# Mutation trials on a minibinder against ketosteroid isomerase

The target was ketosteroid isomerase from Chitinophagaceae.

Target sequence: MENATKKTVESFLNALLNGDMETVAGLIHPDVKWTQPGNNRFSGIRNSAAEVFEMSAGWQAVSEGTFRLTGFSPIGVNGDEVACILHFKATSPGDGLDIDNIDVYSVRDNKIASAKIFSLDQQAEDSFWGN

Starting binder sequence: MEEFLRNRLEEVRELLEKLKKEKEVSKEKLDTLEIMFEALKAYFENLLPPNAKQLRVDYNSLYEEVKEFLRRARKKRKKKKKKKKKR

A model of the two together, with the target as the first chain:
């Protein structure tokens, strides 16, 4: 159970890291609940994969295509949830962004069912994403 | 950004063409195609430059093909489910 849960999250994050969108699409629930932290244009709750991809397009628009996941590591597993540290970078606009998040993912039916995102530098994220 | 969008479009086109060759397409594969297509929609609607006319044409064509393929494939699955219930 927990080993399969961890493998699902690792597969999802490896697919994101490598740009394998077919695998990403196969590992996310269409009704995923995805929660972004803070007080910026992307903050809040999204309740579908479609809304998550709309946010992803917004990330690329703001970052001029330079925002990307650069690494991740699982921290721990609790039941159907996995906590991970994720490393993100954008080189534009301005000085860019170089931050870490803690993401807690839940898994149902071997797919990502929810994500709750915690920024380790919320002020930098809020400033970079803007409103 | 045009290269990024072209790559995303080609990924969806490749999956669509692969699924067209399958005699029966599972629900999971149809759902994957639909999710990939929703991602493509989000990227094109938000990132396509106004002067990228060929990309717009190619996207519109793929949009109609995917929509029709999903409609037909899901109808075919419903029909087979009804036949199994009756037997």
């Amino acid at each position: 159970m927990e080993n399969a849960t961890k493998k699902t999250v690792e597969s999802f994050l490896n697919a994101l890291l490598n740009g394998d969108m077919e695998t990403v699409a196969g590992l996310i629930h269409p009704d995923v609940k995805w929660t972004q932290p803070g007080n910026n244009r992307f903050s809040g709750i999204r309740n579908s994969a479609a809304e998550v991809f709309e946010m992803s397009a917004g990330w690329q628009a703001v970052s001029e295509g330079t925002f990307r996941l650069t690494g991740f590591s699982p921290i721990g597993v609790n039941g159907d949830e996995v906590a991970c540290i994720l490393h993100f970078k954008a080189t534009s606009p301005g000085d860019g962004l170089d931050i870490d998040n803690i993401d807690v993912y839940s898994v149902r039916d071997n797919k990502i069912a929810s994500a709750k995102i915690f920024s380790l530098d919320q002020q930098a994220e809020d400033s970079f994403w803007g409103n | 950004m045009e290269e990024f969008l072209r790559n995303r479009l080609e990924e969806v086109r490749e999956l669509l063409e692969k699924l067209k060759k399958e005699k029966e397409v599972s629900k999971e594969k149809l759902d994957t195609l639909e999710i990939m297509f929703e991602a493509l929609k989000a990227y094109f609607e938000n990132l396509l430059p106004p002067n990228a006319k060929q990309l717009r044409v190619d996207y519109n064509s793929l949009y109609e093909e995917v929509k029709e393929f999903l409609r037909r494939a899901r109808k075919k699955r419903k029909k087979k489910k009804k036949k199994k219930k009756k037997r």

All structures and binding changes described here were predicted by a computational model, and none was measured.

1. E11Y was expected to reduce affinity sharply relative to the starting design. In the binder's first helix, E11 had only grazed target G19 and M21. With tyrosine there, the binder could not be placed reliably on the target, so there were no new contacts to inspect. The ring may have been too bulky for that spot. The starting design remained the running best.

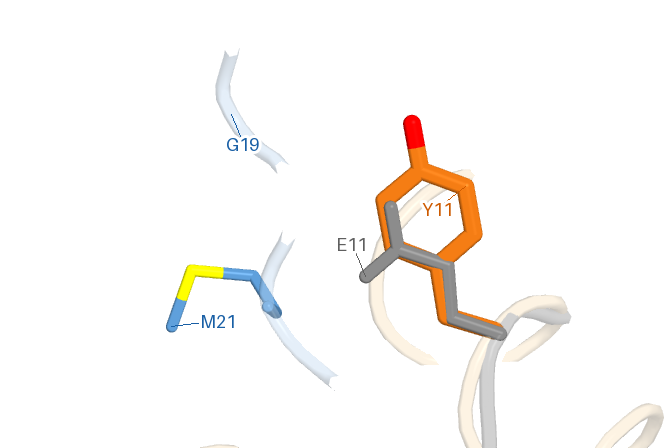
E11Y beside target G19 and M21, with the old side chain in gray, the new one in orange and target residues in blue. Here and below, any dashes link polar atoms that lie close in one sampled model; the text follows the consensus of the predictions, so the two can differ.

2. E38V left predicted affinity about the same and was not kept. Valine rested against target A50 from the binder's second helix, as glutamate had, suggesting that this contact did not need a charge. Nearby, binder A42 gained contact with target E54 and binder E45 no longer sat close to that like charge, but binder N46 lost its hydrogen bond to it.

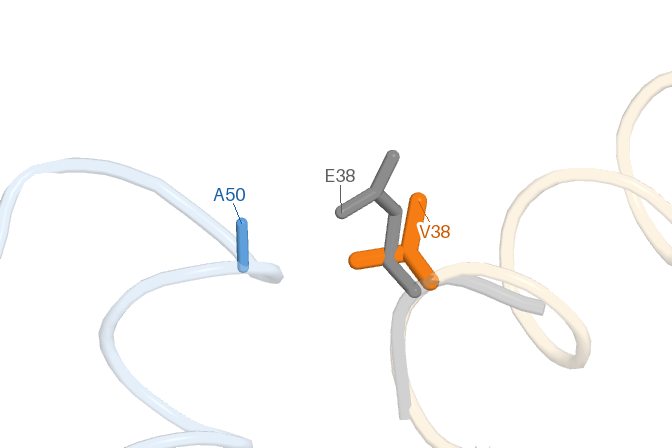
E38V next to target A50.

3. A42G+L47N gave a far poorer predicted binder and was dropped. In the second helix, A42 had touched target F53, and L47 had lain against target Q60 and A61. The variant had no dependable docked structure. Both mutations removed nonpolar surface, and glycine also tends to destabilize helices, but their effects could not be separated.

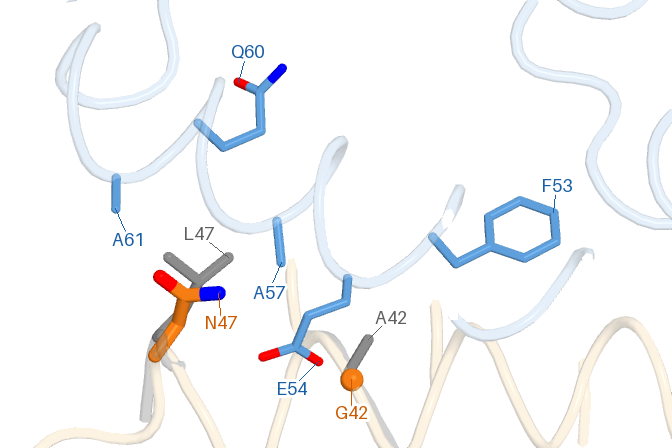
A42G+L47N laid onto the earlier design's pose, with target F53, E54, A57, Q60 and A61.

4. A42R+Y43F was expected to reduce affinity, so the running best stood. Arginine kept the contact with target F53 and added a salt bridge to target E54. Phenylalanine still covered target S56 and A57 but lacked the hydroxyl for tyrosine's hydrogen bond to S56. Elsewhere, binder R8 reached target M21 and binder I35 lost target I28. The missing hydrogen bond or the bulk of arginine may have outweighed the new salt bridge.

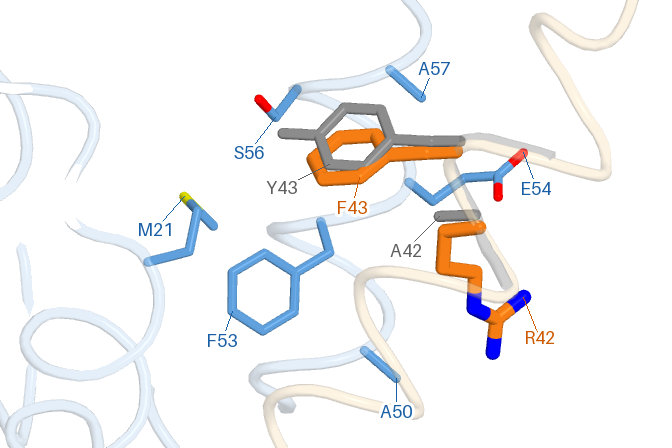
A42R+Y43F among target residues including F53, E54, S56 and A57.

5. M36E caused a large drop in predicted affinity and was discarded. The methionine, in the second helix, had leaned on target E22 and A25, and no trustworthy complex emerged for its replacement. A likely reason was that glutamate put a negative charge beside target E22 while taking away a nonpolar contact.

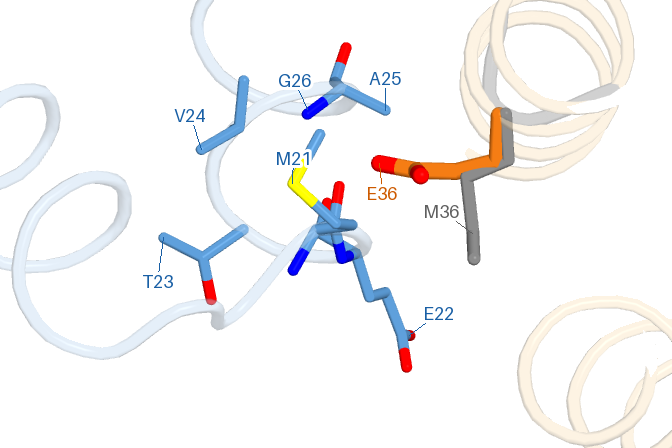
M36E laid onto the earlier design's pose, beside the target stretch from M21 to G26.

6. A39K made a much poorer predicted binder and was not carried forward. A39 had sat against target F53, midway along the contact face of the second helix. The lysine variant could not be docked with confidence, perhaps because a long, charged side chain had neither room nor access to water where a methyl group had met the aromatic ring.

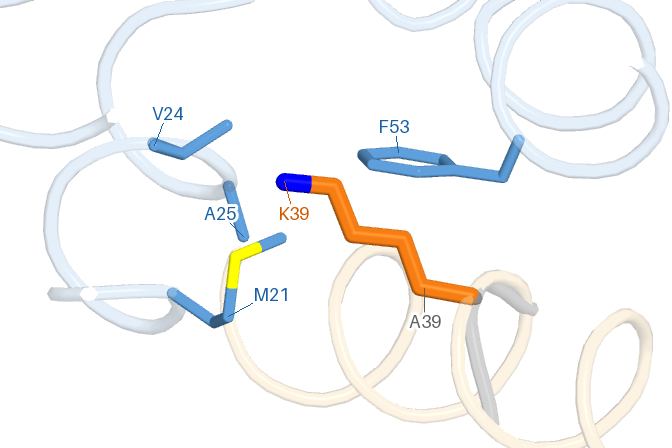
A39K laid onto the earlier design's pose, with target M21, V24, A25 and F53.

7. L15W+A39Y was expected to reduce affinity greatly and was rejected. Binder L15, in the first helix, had contacted target E22, while binder A39 had faced target F53. The model found no reliable arrangement with large aromatic residues at both sites. Crowding at position 39 would agree with trial 6, although the tryptophan could also have contributed.

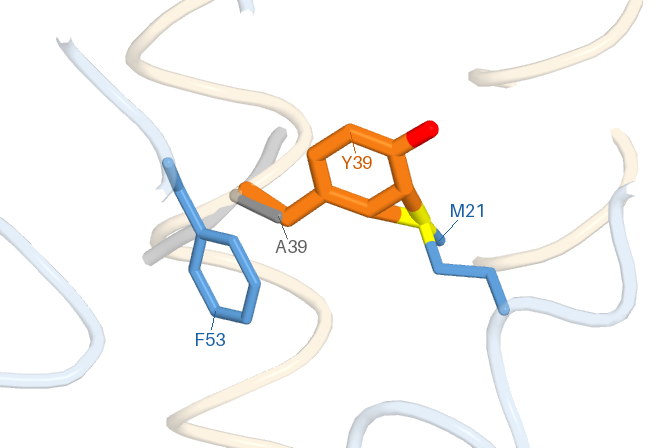
A39Y near target M21 and F53.

8. E11Q+A42M+L47N yielded a poorer predicted binder, leaving the starting design as the running best. Q11 formed hydrogen bonds to the backbone of target G19 and M21, and M42 spanned target F53 and E54. N47 stayed against target Q60 and A61 and hydrogen-bonded to the backbone of target A57 and A61. Binder M1 and F4 also gained contacts, but binder T32 lost target G26 and binder I35 lost target I28. The local contacts looked favorable and did not explain the decline, which could not be assigned to any one mutation.

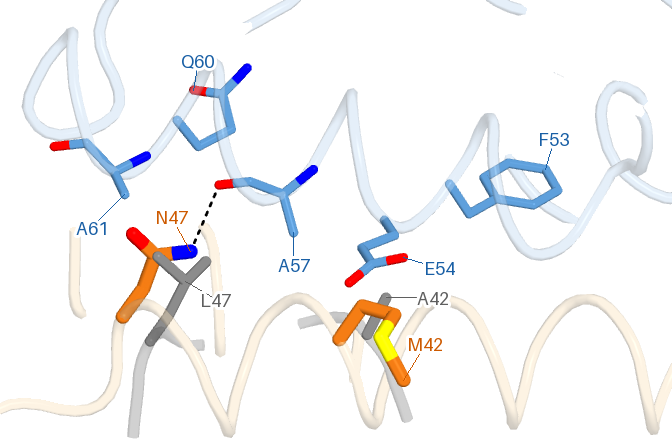
A42M+L47N with target F53, E54, A57, Q60 and A61.

9. With L15K+E38L+Y43H, predicted affinity fell steeply, and the set was dropped. K15 made a salt bridge to target E22, but binder K18 lost its own, so one pairing merely replaced another. L38 touched target F53 instead of A50. H43 kept only target A57, giving up the contact and hydrogen bond with target S56, and binder N46 lost its bond to target E54. As in trial 4, losing the tyrosine accompanied a decline, though again alongside other changes.

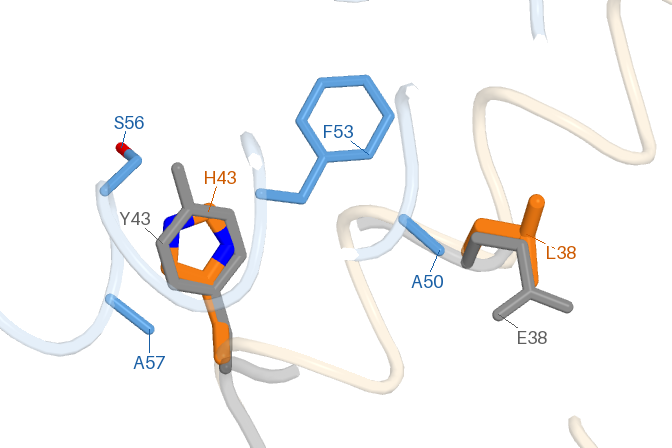
E38L+Y43H with target A50, F53, S56 and A57.

10. E28D+N46K was expected to enhance affinity and became the running best. Early in the second helix, E28 had made no lasting contact, whereas the shorter D28 formed a salt bridge with target K111. Near the other end, K46 gave up asparagine's hydrogen bond to target E54 and lay along target A57 and G58, and binder E45 was no longer close to E54. Binder A42 shifted from target F53 to E54. Better charge matching at both ends of the helix was a plausible explanation, but neither mutation was tested alone.

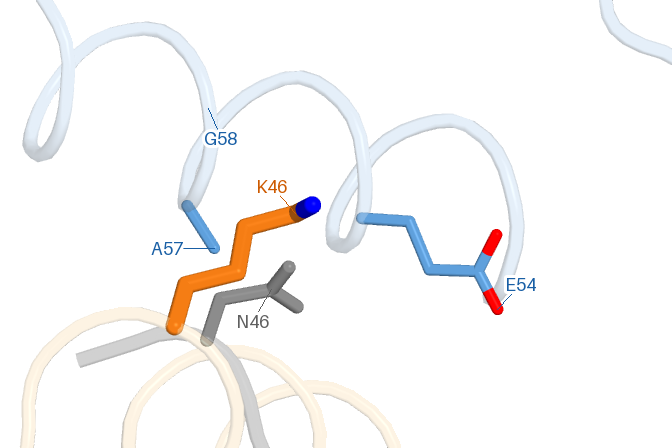
N46K beside target E54, A57 and G58.

11. M1F+E38G+L47D produced a far poorer predicted binder than the new running best and was set aside. At the binder's N terminus, F1 spread over target Q60, A61, E64 and G65, where methionine had reached only E64. However, G38 lost target A50, D47 lost target Q60 and A61, and binder T32 came away from target A25 and G26. The second helix appeared to have loosened, possibly because glycine made it more flexible or because aspartate suited leucine's site poorly.

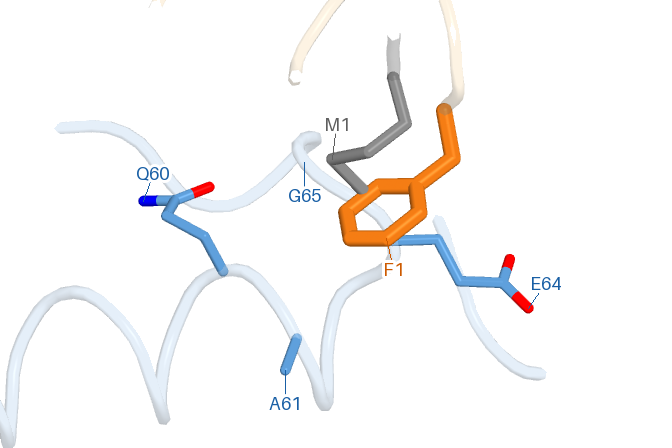
M1F with target Q60, A61, E64 and G65.

12. F4I+K18R+M36L gave a better predicted binder, and all three mutations were carried forward. In the first helix, F4 had only brushed target Q60, while I4 settled against target G65. R18 preserved the salt bridge to target E22. L36 contacted target M21, E22 and A25, whereas methionine in the previous running best had touched only E22. Binder Y43 also gained target Q60, and binder K46 gained target E54. Closer nonpolar packing may have helped, though the credit could not be divided.

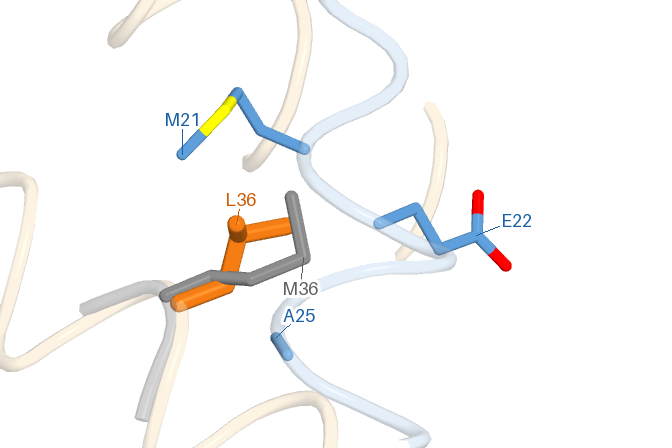
M36L against target M21, E22 and A25.

13. L16Y made no appreciable difference to predicted affinity and was not retained. Neither leucine nor tyrosine at this first-helix position kept contact with the target, which probably explained why the larger side chain was tolerated without benefit.

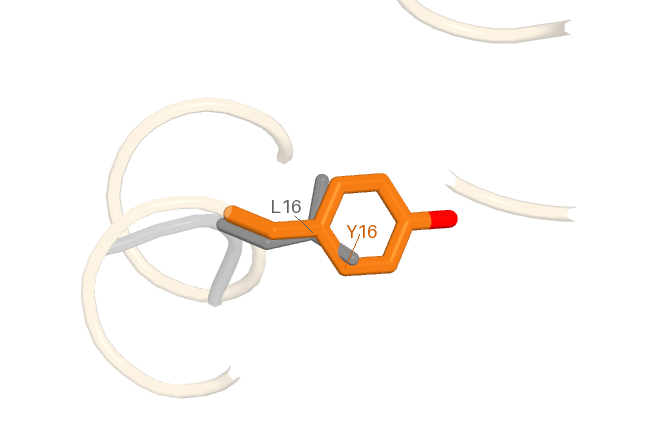
L16Y, with no target residue close enough to be drawn.

14. E11Q was expected to enhance affinity, and this variant took over as the running best. Glutamate had simply rested against target M21. Glutamine kept that contact and hydrogen-bonded to the backbone of target G19, M21 and E22. Its amide can donate as well as accept hydrogen bonds, and it removed a negative charge near target D20 and E22, both plausible advantages. Binder R8 gained target M21 and binder A42 regained target F53, while binder I35 and E38 shed some contacts. The same mutation had been part of the poorer predicted binder in trial 8, where its companions or the different background may have masked its value.

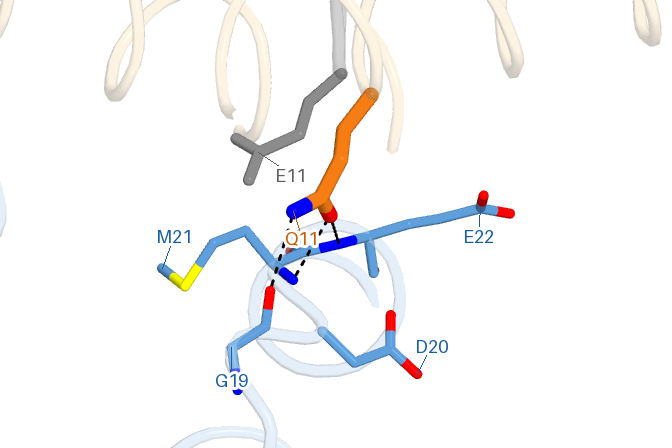
E11Q beside target G19, D20, M21 and E22.

15. After R8I+L15V+R18K, predicted affinity was essentially unchanged, and the running best was retained. Each new first-helix residue did its predecessor's job: I8 touched target M21, V15 touched target E22, and K18 formed the salt bridge to E22. Small gains elsewhere came with small losses, including the bond from binder Q11 to the backbone of target E22. These positions seemed tolerant of swaps that preserved their roles.

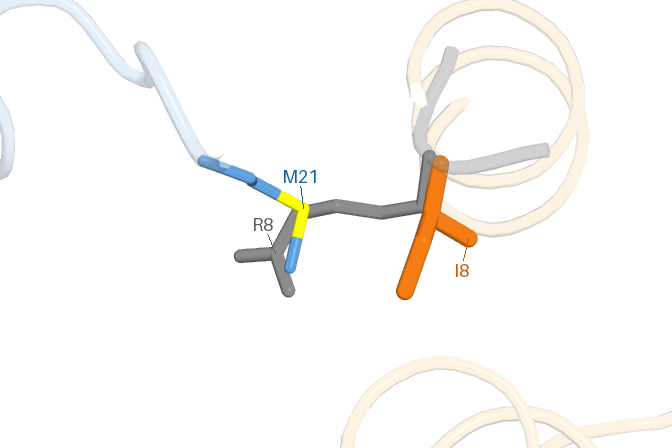
R8I next to target M21.

16. I35V+A39I+Y43V was expected to reduce affinity and was not adopted. V35 kept isoleucine's contacts with target A25, P30 and F53, and I39 touched target M21 as well as F53. V43, however, only skimmed target A57, losing tyrosine's hydrogen bond to target S56 and its contact with target Q60. Binder Q11 also lost its backbone bonds to target M21 and E22, and binder I4 left target G65. Removing the tyrosine and enlarging position 39 were both plausible causes.

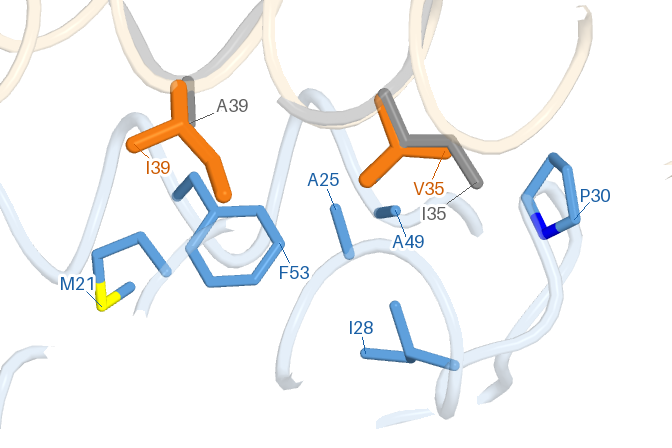
I35V+A39I among target residues including M21, A25, P30 and F53.

17. R8K+I35V was neither a better nor a poorer predicted binder, so the running best stayed. K8 met target M21 as arginine had, V35 again held target A25, P30 and F53, and binder E38 regained target A50. The tolerance of valine here suggested that the decline in trial 16 had come mainly from A39I, Y43V or both.

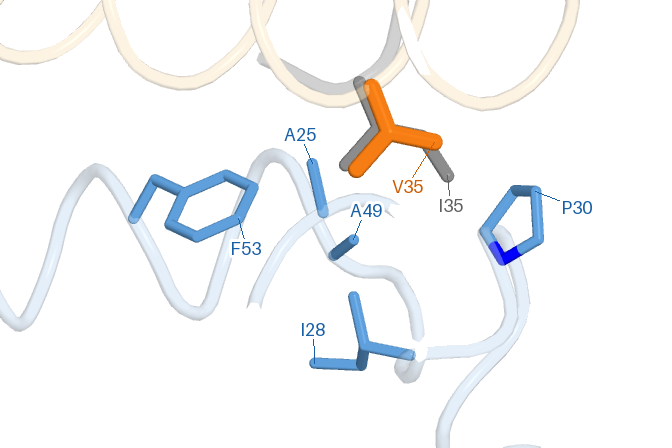
I35V with target A25, I28, P30, A49 and F53.

18. R18E lowered predicted affinity severely and was rejected. The salt bridge from binder R18 to target E22 gave way to a close approach of negative charges, and binder A42 lost contact with target F53. Since both lysine and arginine had served at this position, the charge reversal was the likely cause.

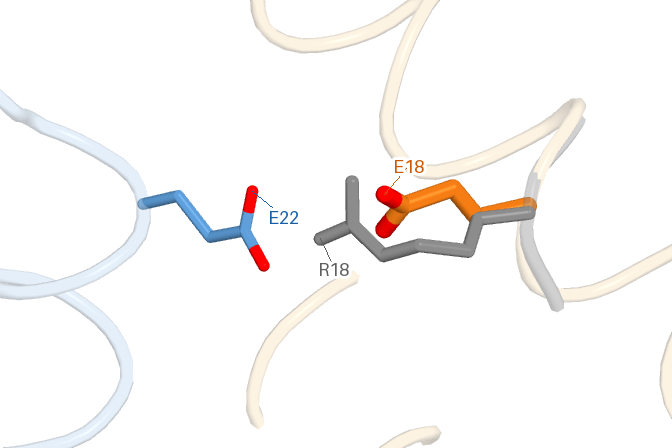
R18E facing target E22.

The best design overall came from trial 14. It carried F4I+E11Q+K18R+E28D+M36L+N46K, had a confidently modelled interface, and was a far better predicted binder than the starting design.

Final binder sequence: MEEILRNRLEQVRELLERLKKEKEVSKDKLDTLEILFEALKAYFEKLLPPNAKQLRVDYNSLYEEVKEFLRRARKKRKKKKKKKKKR

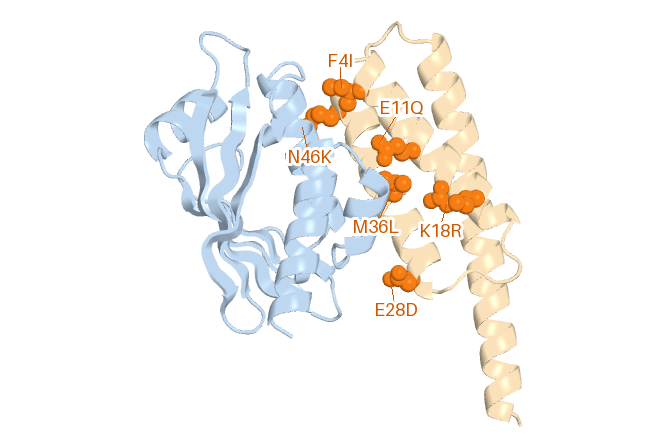
The whole final complex, with the target in pale blue, the binder in pale orange and the side chains that differ from the start as orange spheres.

Around target G19 to E22, the predictions favored a neutral amide at binder position 11 to bond with the backbone, a positive residue at 18 to pair with E22, and a nonpolar residue such as leucine at 36. Single mutations supported these preferences, arguing against tyrosine at 11 and against negative charge at 18 or 36. Against target F53, the predictions favored a small alanine at binder position 39, with isoleucine or valine at 35. Every variant that enlarged position 39 was a poorer predicted binder.

On the less certain evidence of combined mutations, the predictions also favored binder Y43 for its hydrogen bond to target S56, binder L47 against target Q60 and A61, and binder D28 paired with target K111, together with alanine at 42 and lysine at 46. Sets that put glycine in the second helix or a polar residue at 47 were disfavored. Overall, the modelled interface rewarded matched charges and modest changes in side-chain shape more than added bulk.